Researcher: The site on this bacterial FlgD/Vpr Ig-like domain-containing protein mixes greasy side chains with polar groups, so a binder has to cover the former without stranding the latter away from water.

The target is: MPGGKGPESHGIASLDRFTLGQNQPNPFNPLTRIQYRVGNDQMVVHSNLEIYNILGQRVKTLVNEPKTSGIHEIIWDGKDENGEEVASGIYFYRLTAGDYSETKTMLLLR

The starting nanobody is: QVQLQESGGGLVQAGGSLRLSCAASGNSFVLDYAGWYRQAPGKEREFVAAILPDGSTYYADSVKGRFTISRDNAKNTVYLQMNSLKPEDTAVYYCASLKGGYWGQGTQVTVSS

Computed backbone of the complex, before any changes:
């Protein structure tokens, strides 16, 4: 489900405190770090960070839990929910938290 | 309302060349992060090449040195130059926008020996 409602999530100045970083390294093999910011001051916001393949199928859920405000980092190791290595190619990662939604792409190159 | 249209497929003898095109249409859409995938009969769709917004290009090992991805921003079009084609390159080739998740309908490439 890449390409969701990103523009609507970025139209309010208070939502500028949420960010989704570009994965590092990119391309990667097979480890990459994804940094994101939860910016809803003094509140815990349920956050969801999911990986999808080019067909829109979910590959992995990296984050699905309440997160405090601030900077967070998670590593993806190029494996699906079953622990199987996924193929080289392009993957999307989408962060949703409150009204914020942003999707970015990354290239796994084995 | 983004649409991707592949063209340039066809029948070619081994050792030959083809150039595939992927044109994007749609309001304010820019095809600057794109890739090519292919699917042979009975096989899973596989990554072929990608071009990133900064112009960097990446290729599957099976096509390195033979295929070149490029972009013409003025025409909002991405290309795949395929040289030294082999029967193993026979597949339907798909263009994908990697920003927004849009796909084309595919173009058949058949390489005969």
């Amino acid at each position: 489900m890449p390409g969701g409602k990103g523009p609507e999530s970025h139209g309010i100045a208070s939502l500028d405190r949420f960010t989704l970083g570009q994965n590092q390294p990119n391309p990667f093999n097979p480890l990459t770090r994804i940094q994101y910011r939860v910016g809803n001051d003094q509140m815990v916001v349920h956050s969801n960070l999911e990986i999808y393949n080019i067909l829109g199928q979910r590959v992995k859920t990296l984050v699905n839990e309440p997160k405090t405000s601030g900077i967070h980092e998670i590593i993806w190791d190029g494996k699906d929910e079953n622990g199987e290595e996924v193929a080289s190619g392009i993957y999307f990662y989408r962060l949703t938290a409150g009204d914020y939604s942003e999707t970015k792409t990354m290239l796994l190159l084995r | 309302q983004v649409q991707l249209q592949e063209s340039g497929g066809g029948l070619v003898q081994a050792g030959g060349s083809l150039r595939l095109s992927c044109a994007a249409s749609g309001n304010s859409f820019v095809l600057d992060y794109a890739g090519w995938y292919r699917q042979a009969p009975g096989k899973e769709r596989e990554f072929v090449a990608a071009i990133l917004p900064d112009g960097s290009t990446y290729y599957a090992d099976s096509v390195k040195g033979r295929f070149t991805i490029s972009r013409d921003n003025a025409k909002n079009t991405v290309y795949l130059q395929m040289n030294s084609l082999k029967p193993e390159d026979t597949a339907v080739y798909y263009c994908a926008s990697l920003k927004g998740g849009y796909w084309g309908q595919g173009t058949q490439v058949t390489v005969s020996s």

How do they meet?

Modeller: All structures and binding effects here are computed, not measured. Numbering runs sequentially along each chain. In the binder's framework, Tyr37 and Trp103 rest on target Ile54 and hydrogen-bond to the target backbone, while Phe47 covers target Ser88, Gly89 and Leu107. The binder's CDR loops contribute Tyr33, Tyr58, Ala96 and Leu98. Each step is compared with the incumbent, the best design so far.

Researcher: What happens when the binder takes Tyr58 to Trp and Gly100 to Ser?

Modeller: Tyr58, in CDR2, lies against target Pro27, Leu107 and Leu109; Gly100, in CDR3, has no stable contact. Predicted affinity is lower. No reliable binding arrangement emerges, perhaps because the larger indole fits that patch poorly.

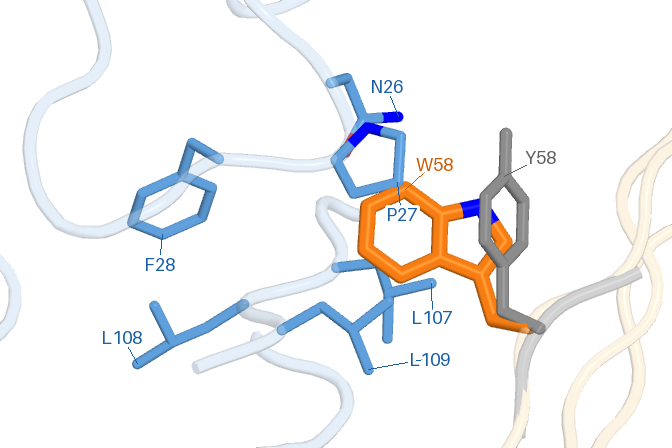
Tyr58 to Trp is overlaid on the earlier pose near target Pro27, Leu107 and Leu109, with the old side chain gray, the new one orange and target residues blue. In every panel, a dashed line is a polar contact in that particular model; the text counts only contacts that most of the models share.

Researcher: And Tyr58 to Arg, again with Gly100 to Ser?

Modeller: The same ring leaves the same proline and leucines, and the pair is expected to reduce affinity. The binder's placement is uncertain, but a charge plausibly suits this nonpolar patch badly.

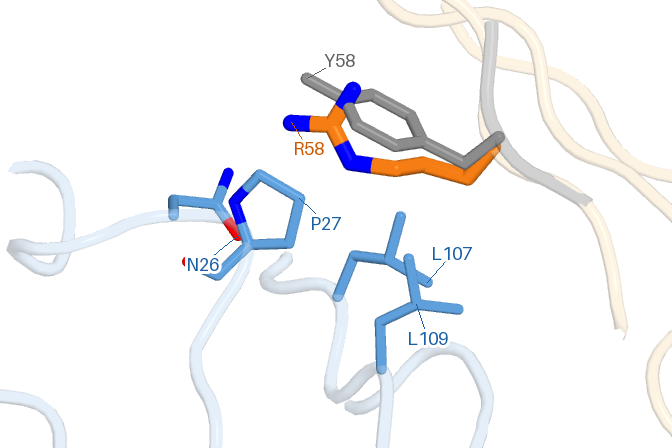
Tyr58 to Arg is overlaid on the earlier pose near target Pro27, Leu107 and Leu109.

Researcher: What about Tyr58 to Asp with Leu98 to Met?

Modeller: Besides the tyrosine's patch, this involves target Ile90, which Leu98 touches from CDR3. Predicted affinity falls, with no dependable pose. Aspartate is short and costly to strip of water, though methionine may share the blame.

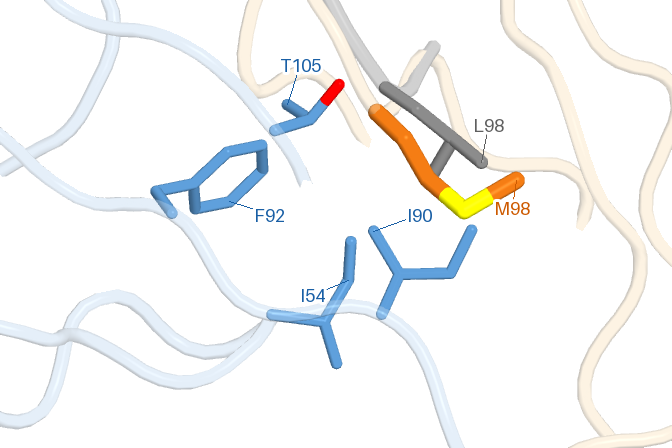
Leu98 to Met is overlaid on the earlier pose near target Ile90 and Thr105.

Researcher: Tyr58 to Ile with Leu98 to Ser?

Modeller: The same contacts are at stake, and predicted affinity is lower, so the starting design remains the incumbent. The complex is unresolved; both replacements may offer too little nonpolar surface.

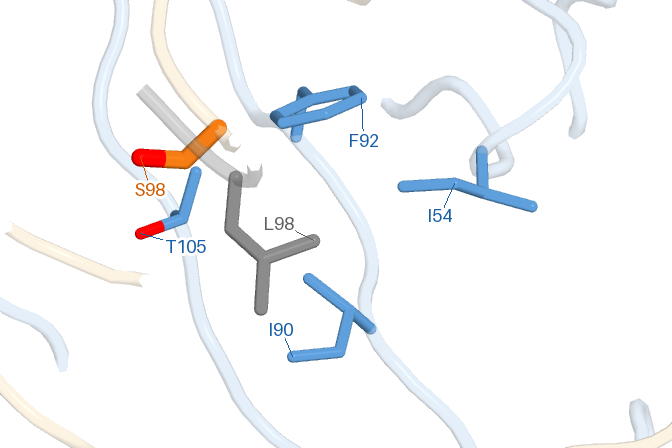
Leu98 to Ser is overlaid on the earlier pose near target Ile90 and Thr105.

Researcher: How about Leu98 to Ala with Gly101 to Trp?

Modeller: Leu98 sits on target Ile90, while Gly101, also in CDR3, only grazes target Phe92. This step is expected to enhance affinity greatly, and both substitutions carry forward. Trp101 spreads over target Tyr52, Ile54, Gly56 and Phe92 and hydrogen-bonds to the backbone of Asn53. Ala98 touches target Ile90 and Thr105, with a backbone hydrogen bond to the latter. The indole probably covers unused surface while alanine lets the loop settle, but their contributions cannot be separated.

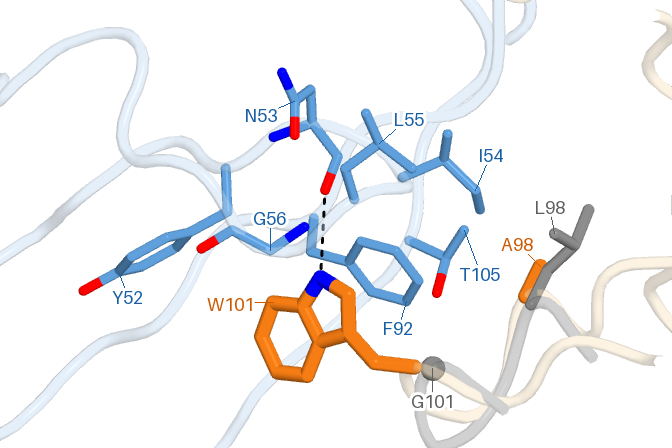
Gly101 to Trp and Leu98 to Ala appear with target Tyr52, Ile54, Phe92 and Thr105.

Researcher: What follows from Tyr33 to Gln with Ala98 to Ser?

Modeller: Tyr33, in CDR1, leans on target Thr105, which Ala98 also contacts along with Ile90. Predicted affinity is much lower. No trustworthy pose forms; losing the ring and adding a hydroxyl may loosen the packing there.

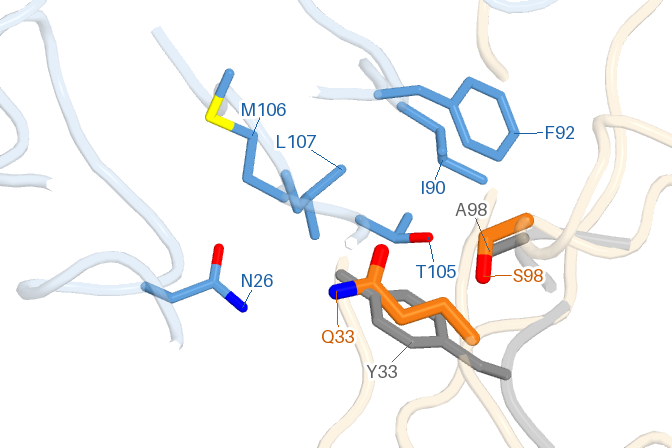
Tyr33 to Gln and Ala98 to Ser are overlaid on the earlier pose near target Ile90 and Thr105.

Researcher: And Tyr58 to Val with Trp101 to Glu?

Modeller: Tyr58 covers the target's proline and leucines, and Trp101 its Tyr52 and Phe92 region. Replacing them is expected to reduce affinity sharply. The binder finds no convincing position, possibly because two separate patches lose their aromatic cover.

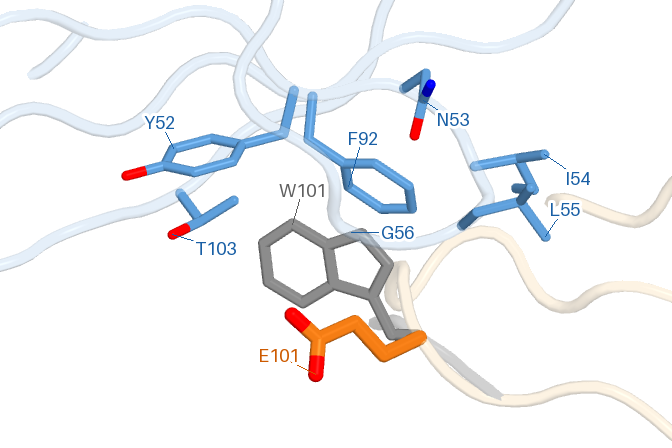
Trp101 to Glu is overlaid on the earlier pose near target Tyr52, Ile54 and Phe92.

Researcher: What does Gly35 to Met do alone?

Modeller: Gly35, in CDR1, just brushes target Ile90. Predicted affinity drops steeply, and the docking becomes uncertain. A likely explanation is that there is no room here for a long side chain.

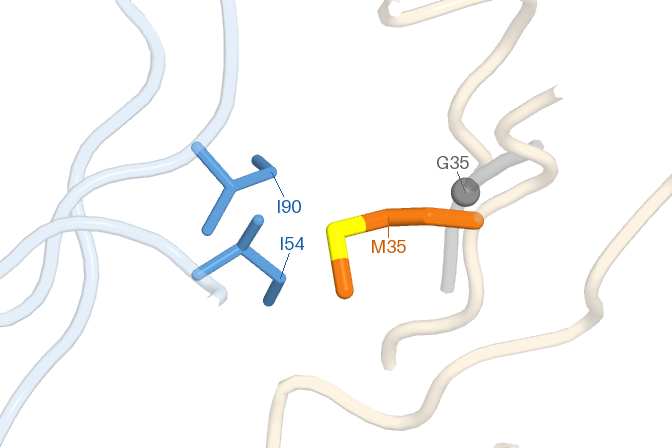
Gly35 to Met appears with target Ile54 and Ile90.

Researcher: Tyr59 to Ser with Gly100 to Asp?

Modeller: Both are peripheral: Tyr59, in CDR2, skims target Leu109, and Gly100 now skims target Phe92. Predicted affinity is higher, making this the incumbent. Ser59 has no lasting contact and Asp100 remains at the edge of Phe92, so the contacts do not explain the gain.

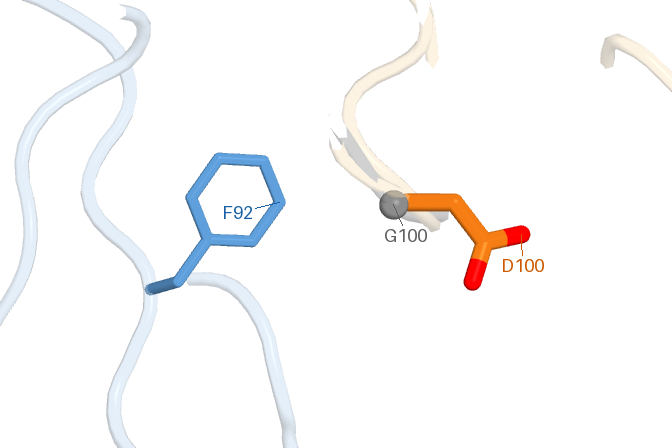
Gly100 to Asp appears beside target Phe92.

Researcher: What about Tyr58 to Ala with Ala98 to Gln?

Modeller: Tyr58 holds its usual patch; Ala98 touches target Ile90 and keeps the backbone bond with Thr105. The step is expected to reduce affinity greatly. Without a reliable structure, I can only infer that alanine leaves a gap while glutamine crowds its neighbours.

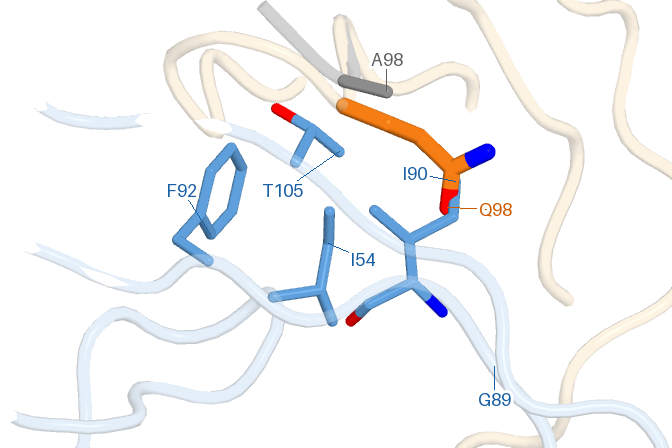
Ala98 to Gln is overlaid on the earlier pose near target Ile90 and Thr105.

Researcher: And Gly35 to Pro with Tyr58 to Ile?

Modeller: Gly35 lies at the fringe of target Ile90, and Tyr58 on target Pro27, Leu107 and Leu109. Predicted affinity is far lower, with no settled pose. Proline may distort the binder's backbone, and branched isoleucine may be a poor stand-in for a flat ring.

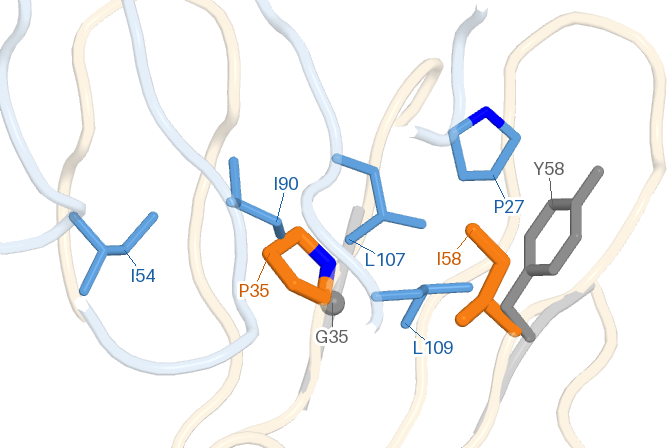
Tyr58 to Ile and Gly35 to Pro are overlaid on the earlier pose near target Pro27, Ile90 and Leu107.

Researcher: How does Ala98 to Glu with Lys99 to Arg fare?

Modeller: Ala98 meets target Ile90 and Thr105, while its CDR3 neighbour Lys99 lightly touches target Phe92 and Thr105. Predicted affinity is much lower. Glu98 rests on Thr105 but loses Ile90 and the backbone bond, and Arg99 makes no consistent contact. Binder Tyr33 gains a hydrogen bond to target Asn26, while Trp101 loses its bond to target Asn53. A carboxylate beside greasy Ile90 may displace the loop.

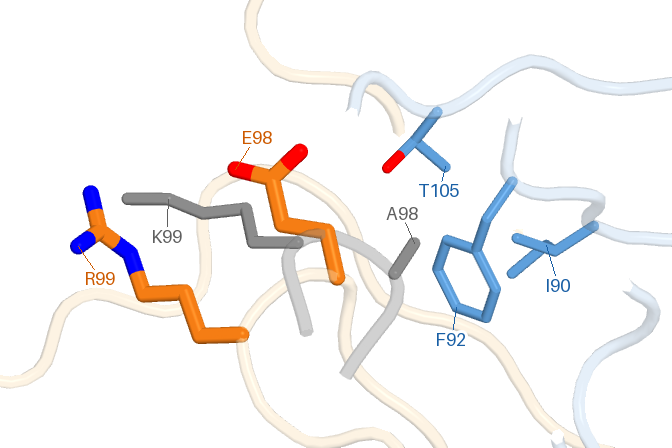
Ala98 to Glu and Lys99 to Arg appear with target Ile90, Phe92 and Thr105.

Researcher: Tyr33 to Trp with Ala98 to His?

Modeller: Both old residues contact target Thr105, and Ala98 also reaches Ile90. A large loss of affinity is predicted. The geometry is unclear, but enlarging both side chains could overfill that space.

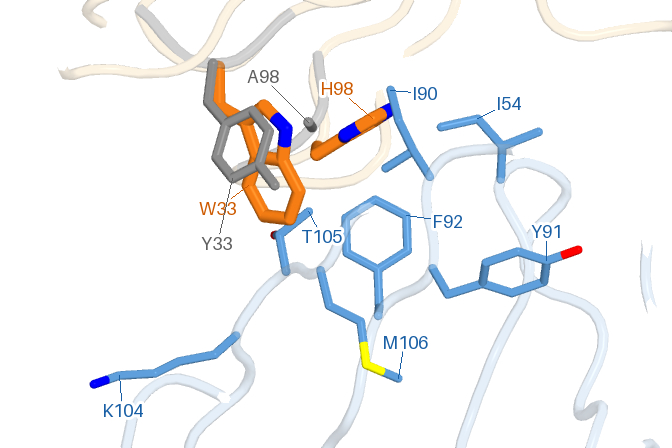
Tyr33 to Trp and Ala98 to His are overlaid on the earlier pose near target Ile90, Phe92 and Thr105.

Researcher: What of Tyr33 to Asp with Lys99 to Glu?

Modeller: Tyr33 presses on target Thr105, whereas Lys99 only grazes it and Phe92. This pair is expected to reduce affinity markedly. No credible complex emerges; lost ring packing or added negative charge near binder Asp100 could be responsible.

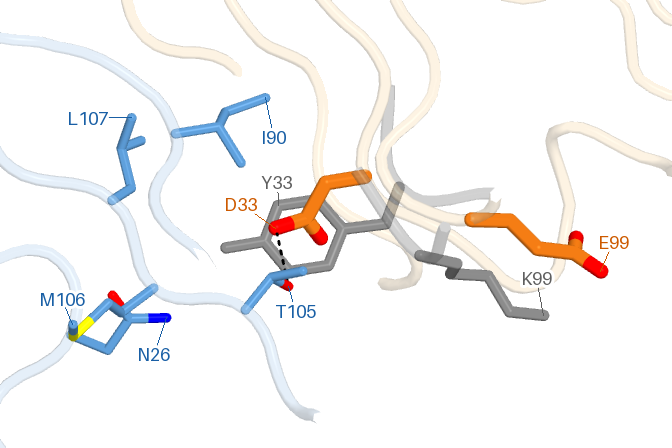
Tyr33 to Asp and Lys99 to Glu appear with target Asn26, Ile90 and Thr105.

Researcher: And Tyr58 to Trp by itself?

Modeller: Tyr58 still covers target Pro27, Leu107 and Leu109. Predicted affinity is far lower, and the binder cannot be placed reliably. Here the loss belongs to this substitution alone, which suggests that tyrosine's size and shape matter beyond its being aromatic.

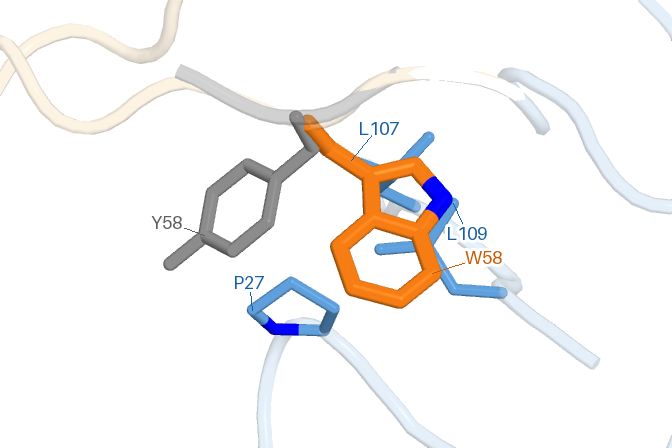
Tyr58 to Trp is overlaid on the earlier pose near target Pro27, Leu107 and Leu109.

Researcher: What happens with Ala98 to Glu and Trp101 to Gly?

Modeller: Ala98 contacts target Ile90 and Thr105; Trp101 spans target Tyr52 through Gly56, plus Phe92. Predicted affinity falls a long way. Glu98 merely brushes Phe92 and Thr105, and Gly101 hardly reaches Ile54, so CDR3 seems to lose much of its grip.

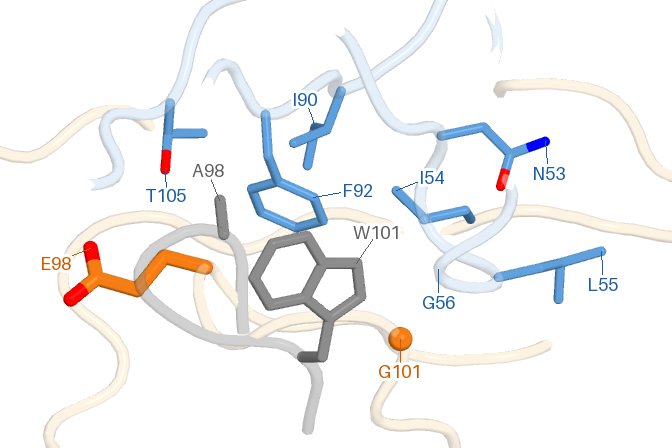
Trp101 to Gly and Ala98 to Glu appear with target Ile54, Phe92 and Thr105.

Researcher: And Ala96 to Ile?

Modeller: Ala96, in CDR3, touches target Ile54. The substitution is expected to enhance affinity, and it joins the incumbent. Ile96 keeps that contact and binder Tyr37 now packs against target Ile90, although Trp101 loses its hydrogen bond to target Asn53. Fuller nonpolar packing probably outweighs that loss.

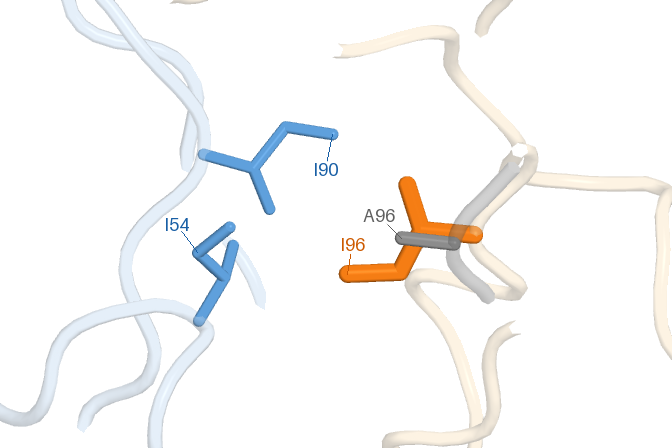
Ala96 to Ile appears with target Ile54 and Ile90.

Researcher: What about Tyr33 to Asp with Trp101 to Gly?

Modeller: Tyr33 rests on target Thr105, and Trp101 now on target Tyr52 and Phe92. Predicted affinity is lower, so the incumbent stays. Asp33 hydrogen-bonds to Thr105, but Gly101 scarcely meets Phe92, binder Ala98 loses its backbone bond, and binder Trp103 leaves target Leu55. The new bond apparently cannot repay those losses.

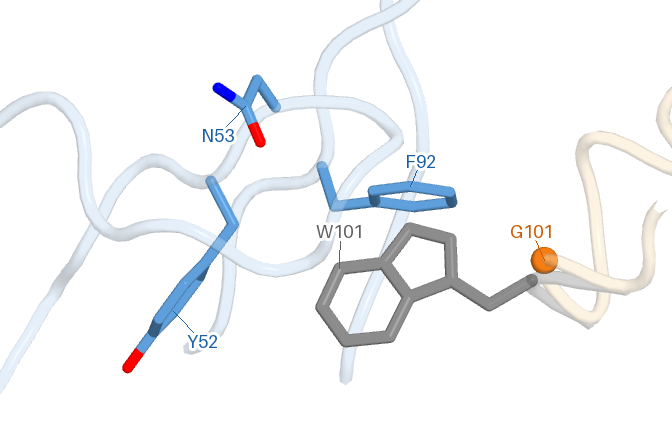
Trp101 to Gly appears with target Tyr52, Asn53 and Phe92.

Researcher: Which design comes out best overall?

Modeller: The one combining Tyr59 to Ser, Ala96 to Ile, Leu98 to Ala, Gly100 to Asp and Gly101 to Trp. Its predicted affinity is far higher than the starting design's, and its interface is modelled with confidence.

Its sequence is: QVQLQESGGGLVQAGGSLRLSCAASGNSFVLDYAGWYRQAPGKEREFVAAILPDGSTYSADSVKGRFTISRDNAKNTVYLQMNSLKPEDTAVYYCISAKDWYWGQGTQVTVSS

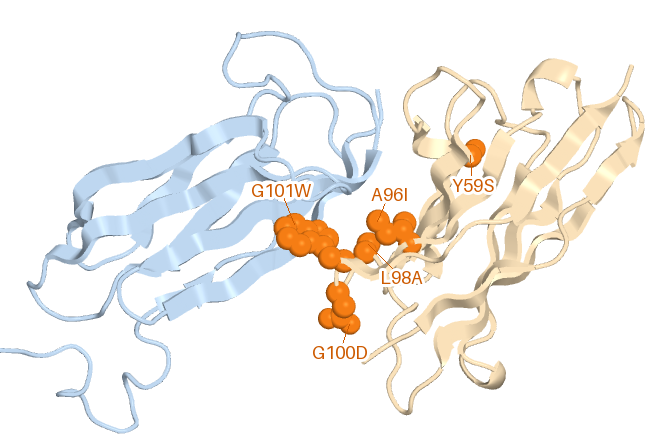
The final complex shows the target in pale blue and the binder in pale orange, with side chains that differ from the start as orange spheres.

Researcher: So what does this target want from a binder?

Modeller: The predictions favor closely fitted, largely nonpolar cover. In the binder's framework, Tyr37 lies on target Ile54 and Ile90 and bonds to the latter's backbone, Trp103 covers target Ile54 and Leu55, and Phe47 shares target Leu107 with Ala50 of CDR2. These positions are never varied, so their case rests on contacts alone.

In CDR3, the predictions favor isoleucine over alanine at 96, against target Ile54. They also favor a small alanine at 98, by target Ile90 and Thr105, paired with tryptophan at 101 over target Tyr52 and Phe92. Tyrosine is preferred at binder position 58, on target Pro27, Leu107 and Leu109, and apparently at 33, on target Thr105, although 33 never changes alone. Binder Ser59 and Asp100 help as a pair, for unclear reasons.

The clearest things to avoid are methionine in place of binder Gly35 and tryptophan at 58, each expected to reduce affinity greatly on its own. Paired substitutions also argue, less directly, against other replacements of Tyr58, polar or charged side chains at 98, and removing the indole at 101.